Side-chain replacements in a minibinder against rat diazepam-binding inhibitor-like 5

The target was diazepam-binding inhibitor-like 5 from Rattus norvegicus. Its site was a mostly helical surface, with a nonpolar centre bordered by charged residues and a short loop.

Target sequence: MSQVEFEMACASLKQLKGPLSDQEKLLVYSFYKQATQGDCNIPVPPATDVKAKAKWEAWMVNKGMSKMDAMRIYIAKVEELKKNETC

Starting minibinder, 74 residues: EGLTARERFRRARREARRVIRRARDRRFASAIRHFVERAHEILEALGDEAVVERLVDIFLEFLRRLLRILRARN

In silico complex, binder last:
Amino acid sequence: MSQVEFEMACASLKQLKGPLSDQEKLLVYSFYKQATQGDCNIPVPPATDVKAKAKWEAWMVNKGMSKMDAMRIYIAKVEELKKNETC
Amino acid sequence: EGLTARERFRRARREARRVIRRARDRRFASAIRHFVERAHEILEALGDEAVVERLVDIFLEFLRRLLRILRARN
Repeated sequence: MSQVEFEMACASLKQLKGPLSDQEKLLVYSFYKQATQGDCNIPVPPATDVKAKAKWEAWMVNKGMSKMDAMRIYIAKVEELKKNETC
Repeated sequence: EGLTARERFRRARREARRVIRRARDRRFASAIRHFVERAHEILEALGDEAVVERLVDIFLEFLRRLLRILRARN
């Protein structure tokens, strides 16, 4: 899978005008982290840090996914978001 | 009614496999298949049912959105 396609998707996401739902933010974050850093290997955050815990759990659910598959899913999701946002 | 998180995941996995088999975008379908099968492995390795419940909720939310994209590409 092309690193260039992935980088273009990242740039396109930054150009989107509408807000993303929390669930879409977590999805995009999870596949981005898996694509760029691989498996989650940091310790679980304290339960009192609700946002950090949610991000950690979102990244953790993709453990074992290849970086190529993560990039492919990320690119496909960004394309869907662009399509839904006809400026 | 009263399905456990593991039962909800197994049903969703079965449905996902059917959608994946019929999909035209084979590379994206393969990525979703790997996501689902890896999720299955993760959940089977866990013993804490409260953790399983939370992860299944996340898995199913992501899976639903990914399958929507896959179907739209048919």

The binder's second and third helices lay across target Leu27, Phe31, Val61, Met65, Ile73 and Ala76, with target Glu24, Glu57, Asp69, Arg72, Lys77, Glu79 and Glu80 around them. All structures and binding effects described here were computed, not measured. Each round made replacements in the best design so far, called the template.

Round 1. In F28L+E61F+F62N, binder Phe28 had rested on target Ile73 and Ala76, Glu61 on target Gln23, and Phe62 on target Leu26, Leu27, Ser30, Phe31 and Ala58. The variant came out ahead in the prediction and became the template. Leu28 kept the same partners, Phe61 spread over target Gln23, Glu24 and Leu27, and binder Asn62 touched only Leu27. The new ring may have improved packing at this edge of the site, but the round could not apportion credit among the replacements.

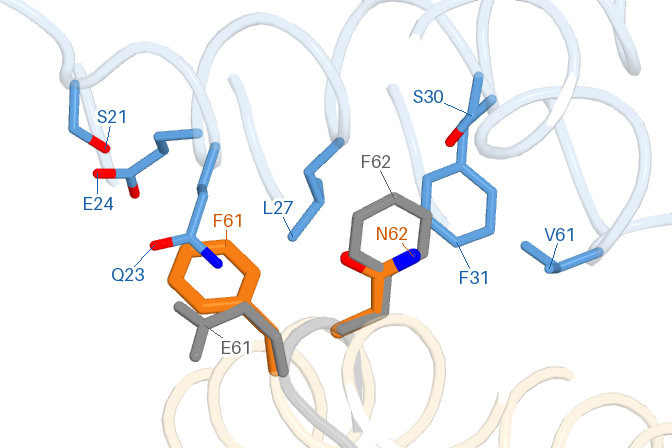
F62N and E61F near target Gln23, Glu24, Leu27 and Phe31, with old side chains gray, new ones orange and target residues blue. Throughout, dashed lines are the polar contacts of just the one model drawn; the discussion ignores those that don't recur across predictions.

Round 2. A31Y+R38W+F61L altered binder Ala31, which lay against target Asp69 and Ile73; Arg38, which hydrogen-bonded to the backbone of target Lys63; and Phe61, which covered target Gln23, Glu24 and Leu27. The result was a large predicted loss, and the template stayed. The binder could no longer be placed reliably, so contacts offered no explanation.

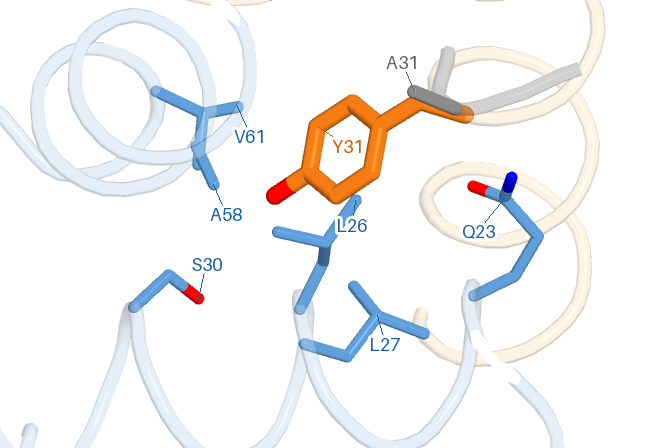
A31Y, with the old binder laid onto the new pose, near target Gln23, Leu27, Ser30 and Val61.

Round 3. F35Y added a hydroxyl to binder Phe35, which touched target Met65. This was predicted to be beneficial and was carried forward. Tyr35 nestled among target Phe31, Asn62 and Met65 and hydrogen-bonded to that asparagine. Tyrosine probably suited a spot where nonpolar surface met a polar side chain, since it could engage both.

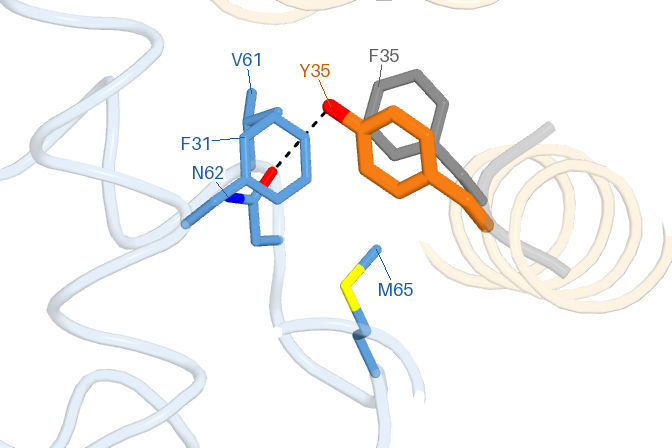
F35Y beside target Phe31, Val61, Asn62 and Met65.

Round 4. R65S shortened binder Arg65, which lay along target Leu27. The replacement was predicted to be neutral and was not kept. Ser65 formed a hydrogen bond to target Lys77, while binder Leu66 lost touch with target Phe31. The polar gain may have offset the lost packing.

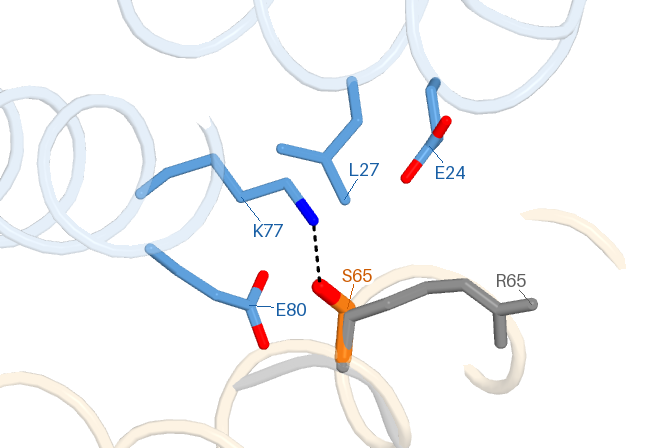
R65S with target Glu24, Leu27, Lys77 and Glu80.

Round 5. R38W was made alone, at a position where binder Arg38 leaned on target Gly64 in the loop. The variant was a far poorer predicted binder and was dropped. Trp38 contacted target Lys63 and Gly64 and hydrogen-bonded to the Lys63 backbone, so the contacts did not explain the loss. Possibly this loop was better matched by a flexible, charged side chain than by a rigid ring.

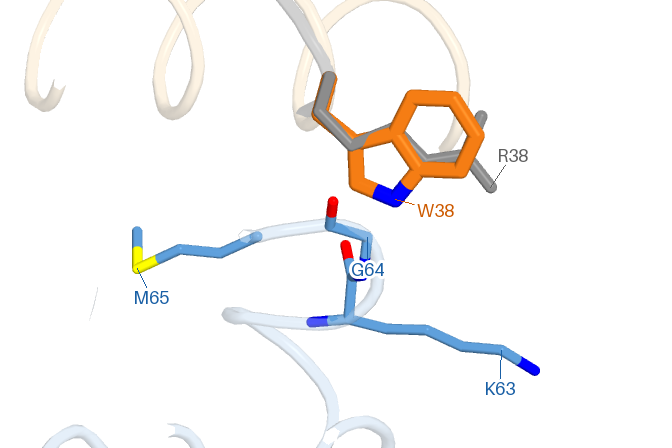
R38W beside target Lys63, Gly64 and Met65.

Round 6. R73F replaced binder Arg73, which touched target Ala76 and, in the starting design, had formed a salt bridge with target Glu79. It was expected to reduce affinity sharply and was rejected. Phe73 found no lasting partner, and binder Tyr35 lost its hydrogen bond to target Asn62. A positive side chain probably suited this acidic rim better than an aromatic one.

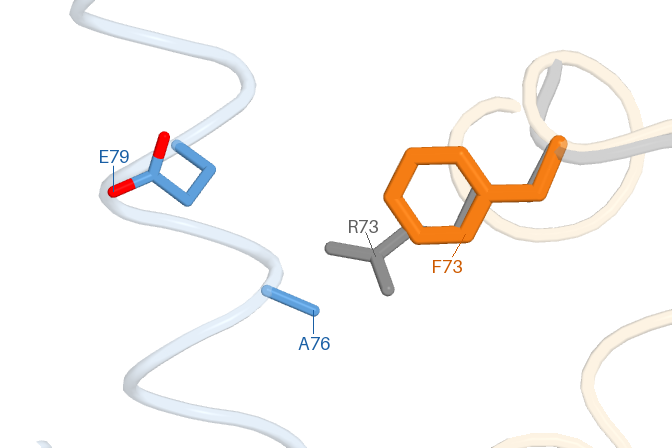
R73F with target Ala76 and Glu79.

Round 7. L28V trimmed binder Leu28, which sat on target Ile73 and Ala76. It came out far behind in the prediction, so leucine remained. Val28 reached only target Arg72, and binder Arg73 also left Ala76. Valine is shorter and branches next to the backbone, which may have cost both reach into the nonpolar patch and helix stability.

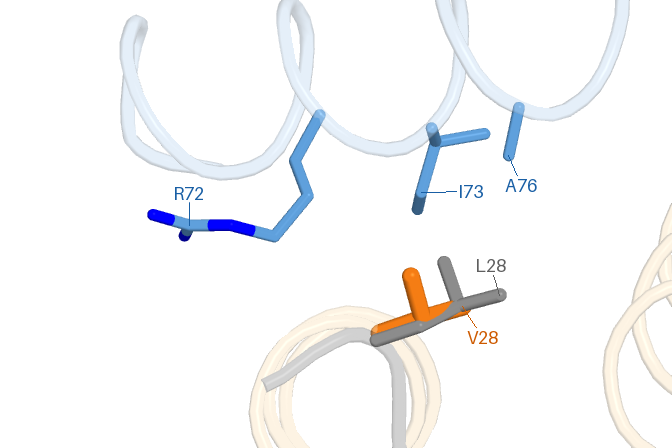
L28V with target Arg72, Ile73 and Ala76.

Round 8. L28Y+L55Y+I58Y put tyrosines in place of binder Leu28 (on target Ile73 and Ala76), Leu55 (on target Val61) and Ile58 (on target Glu57 and Val61). The set was predicted to be strongly deleterious and was discarded. Tyr28 lay against target Arg72 and Ala76 and bonded to the Arg72 backbone, but Tyr55 and Tyr58 only grazed the target. Binder His34 moved from target Asp69 to the loop, and Tyr35 lost its hydrogen bond. The combined bulk may have unseated the helices.

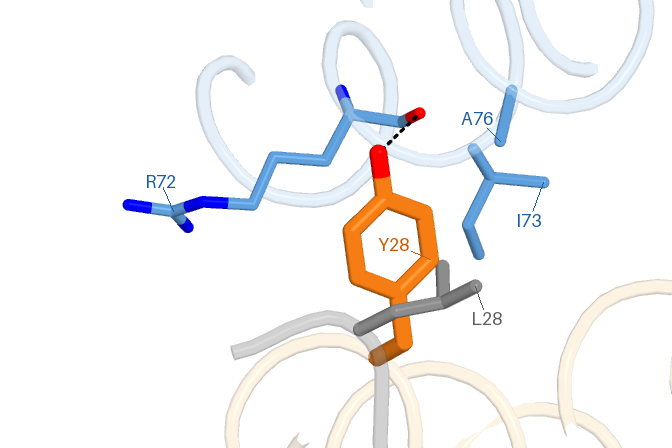
L28Y with target Arg72, Ile73 and Ala76.

Round 9. R27E reversed the charge of binder Arg27, which lay against the similarly positive target Arg72. Predicted binding was essentially unchanged, and the template stood. Glu27 formed a salt bridge with Arg72, but ion pairs at a rim often yield little, because water already solvates both partners, and that may have applied here.

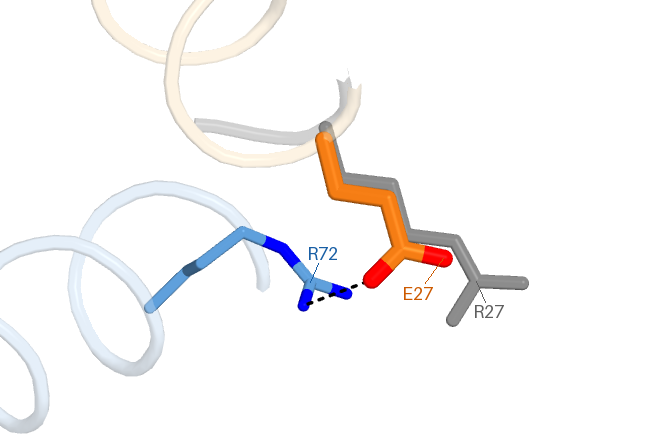
R27E beside target Arg72.

Round 10. A31I enlarged binder Ala31, which faced target Asp69 and Ile73. There was neither a predicted gain nor a loss, and alanine stayed. Ile31 added contact with target Arg72, but binder Leu28 lost target Ile73 and Ala76, and binder His34 lost its hydrogen bond to Asp69. The larger residue apparently gained contact at its neighbours' expense.

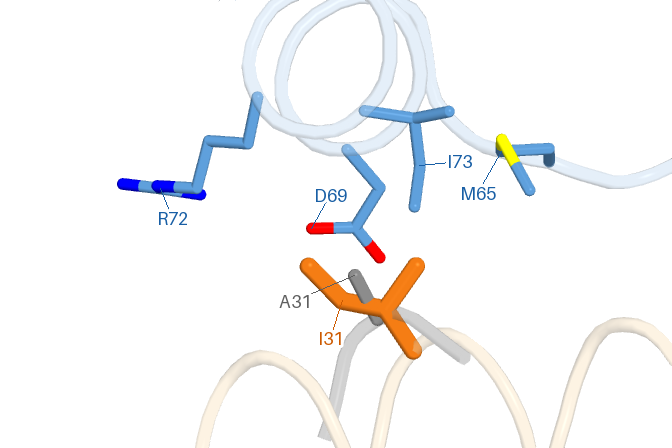
A31I among target Met65, Asp69, Arg72 and Ile73.

Round 11. E1S changed the binder's first residue, Glu1, which had no consistent contact with the target. It gave a slight predicted gain and entered the template. Ser1 likewise had no steady partner, so the interface did not account for the difference.

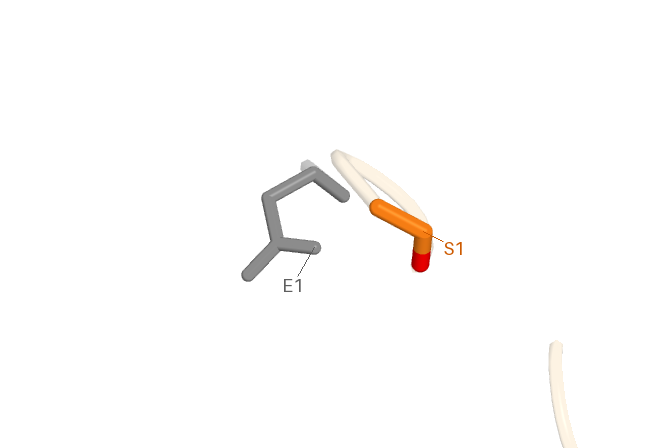
E1S, with no target residue near enough to draw.

Round 12. L46E placed a charge at binder Leu46, a loop residue that did not engage the target. It came out level in the prediction and was not adopted. Glu46 also stayed clear. Elsewhere, binder Arg68 paired with target Glu24 and binder Tyr35 lost its hydrogen bond, suggesting either compensation or that this bond was not the whole of tyrosine's advantage.

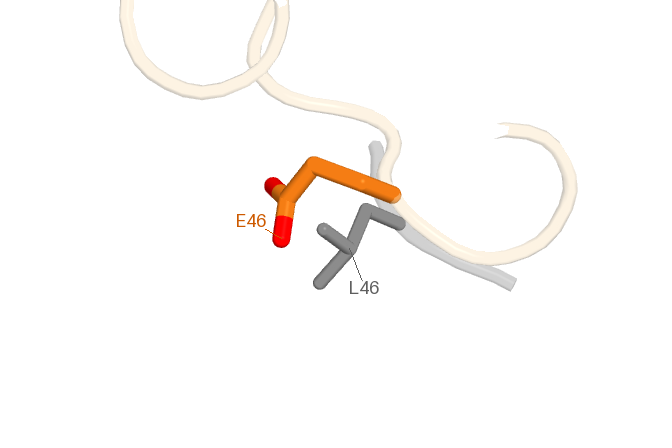
L46E, with no target residue within drawing range.

Round 13. L28Q+Y35L+F61L exchanged binder Leu28 (on target Ile73 and Ala76), Tyr35 (on target Phe31, Asn62 and Met65) and Phe61 (on target Gln23, Glu24 and Leu27). The combination was expected to reduce affinity greatly and was set aside. No dependable binding geometry emerged. Removing two rings while making position 28 polar plausibly stripped away too much packing, although no single replacement could be blamed.

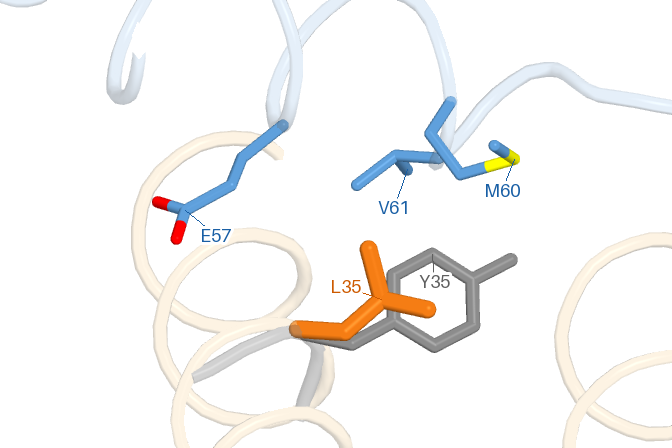
Y35L, with the old binder laid onto the new pose, near target Glu57, Met60 and Val61.

Round 14. A31I was tried on the template that now carried Ser1, with binder Ala31 still against target Asp69 and Ile73. It was again predicted to be neutral and was left out. Ile31 reached target Arg72 while binder Leu28 and His34 lost the same contacts as before, supporting the idea of a trade among neighbours.

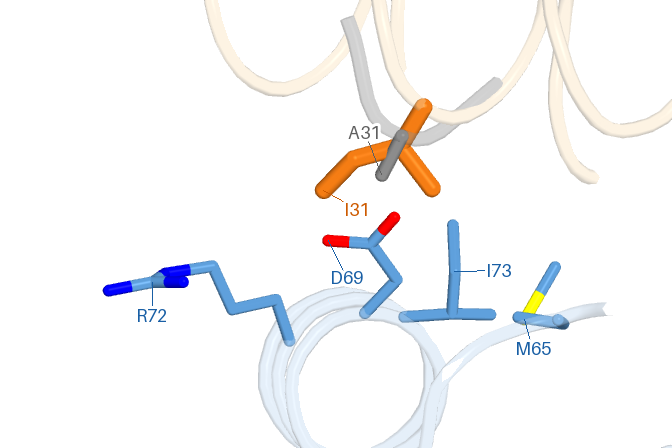
A31I with target Met65, Asp69, Arg72 and Ile73.

Round 15. R27E was also repeated on this template, where binder Arg27 still adjoined target Arg72. The variant was an equivalent predicted binder, and arginine was retained. Glu27 again formed the salt bridge, so the sign of the charge here seemed to matter little.

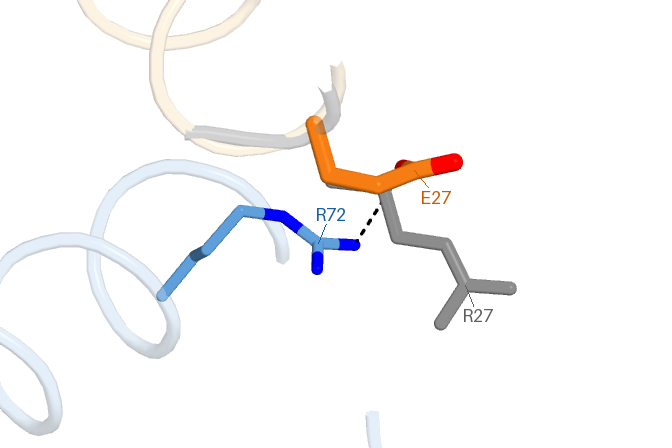
R27E next to target Arg72.

Round 16. R22E reversed the charge of Arg22, in the binder's first helix, which had no regular target partner. Predicted affinity hardly moved, and the template was kept. Glu22 made no lasting contact either. Binder Arg73 slipped off target Ala76 without evident cost.

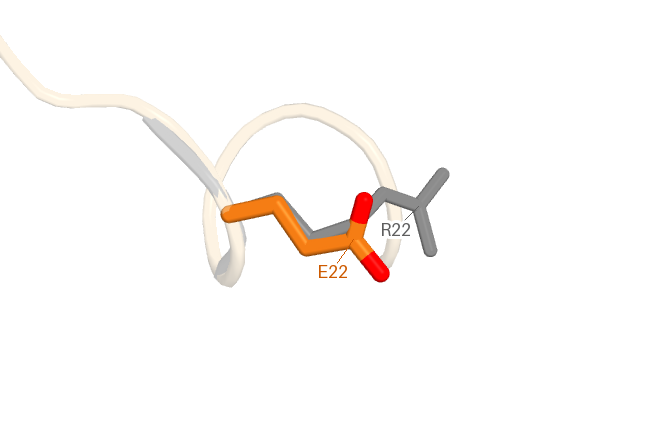
R22E, with no target residue close enough to show.

Round 17. L28F restored the starting residue in place of binder Leu28, which covered target Ile73 and Ala76. The two designs were about even in the prediction, and leucine stayed. Phe28 held both partners and added target Arg72, while binder His34 lost its bond to target Asp69. Either side chain appeared long enough for the patch that valine had missed, so F28L had probably contributed little in round 1.

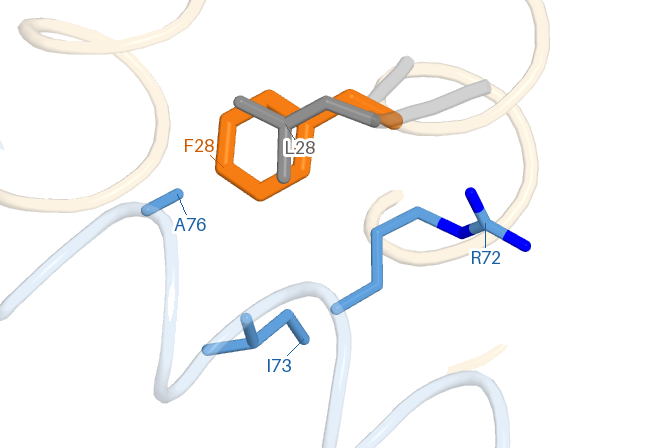
L28F with target Arg72, Ile73 and Ala76.

Round 18. N62F returned phenylalanine to binder position 62, where asparagine touched only target Leu27. It came out behind in the prediction and was not kept. Phe62 contacted target Leu27, Ser30, Phe31, Ala58 and Val61, but binder Tyr35 lost target Phe31 and target Asn62, including the hydrogen bond. The rings probably competed for space, so that broader contact at one position came with a poorer fit overall.

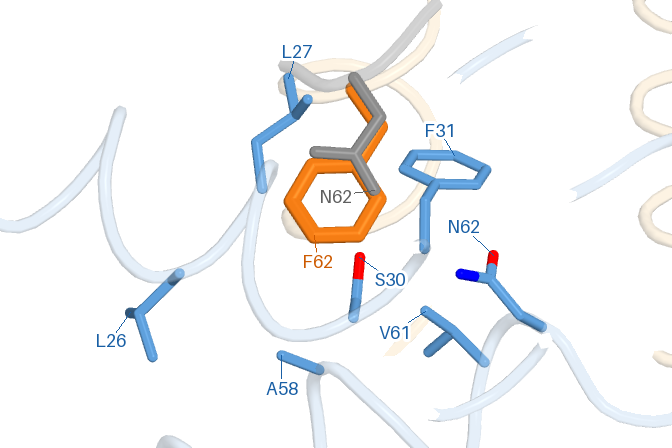
N62F among target Leu27, Ser30, Phe31, Ala58, Val61 and Asn62.

Round 19. I69V shortened binder Ile69, which lay against target Ala76, Lys77 and Glu80. The replacement was predicted to be neutral and was not carried forward. Val69 kept the same partners, suggesting that the extra carbon of isoleucine was dispensable.

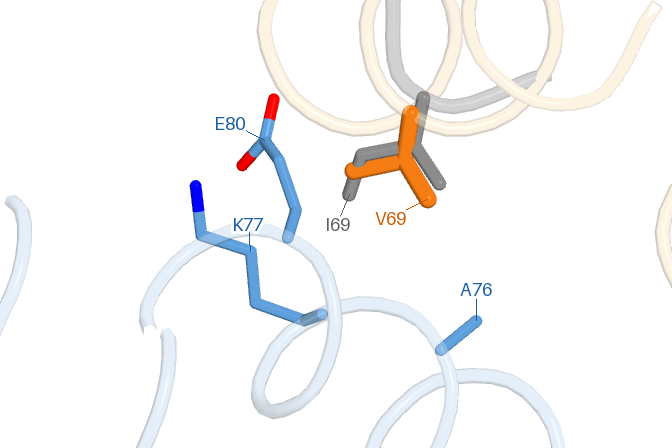
I69V with target Ala76, Lys77 and Glu80.

The best design overall was the template from round 11, E1S+F28L+F35Y+E61F+F62N, a far better predicted binder than the starting design.

Final sequence: SGLTARERFRRARREARRVIRRARDRRLASAIRHYVERAHEILEALGDEAVVERLVDIFLFNLRRLLRILRARN

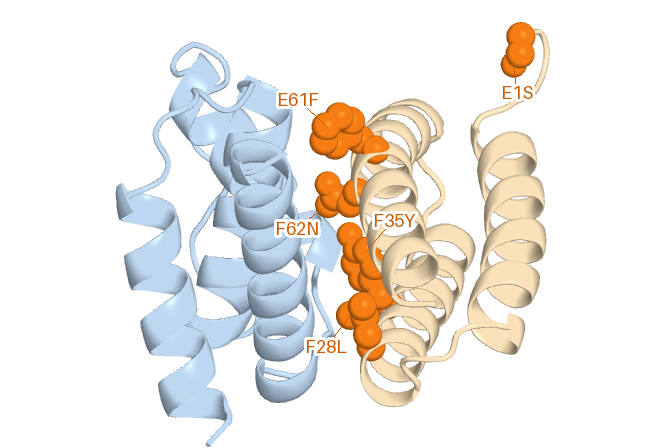
The final complex, with the target pale blue, the binder pale orange and side chains that differ from the start as orange spheres.

On the binder's second helix, the predictions favored leucine or phenylalanine at position 28, over target Ile73 and Ala76, and tyrosine at 35, among target Phe31, Asn62 and Met65. Arginine was much preferred to tryptophan at 38, beside the target loop. On the third helix, they favored asparagine over phenylalanine at 62, apparently leaving room for Tyr35, and arginine over phenylalanine at 73, near the acidic rim. Binder Phe61 covered target Gln23, Glu24 and Leu27, and binder Ile58 and Leu66 added nonpolar packing, but none of these was tested alone.

The predictions tolerated either charge at binder position 27, alanine or isoleucine at 31, arginine or serine at 65, and isoleucine or valine at 69. They argued against valine at 28, the rings tried at 38, 62 and 73, and the combinations that crowded in several large aromatics or removed those at 35 and 61 together. An added contact did not by itself bring a predicted gain, and each replacement had to be judged along with its effect on its neighbours.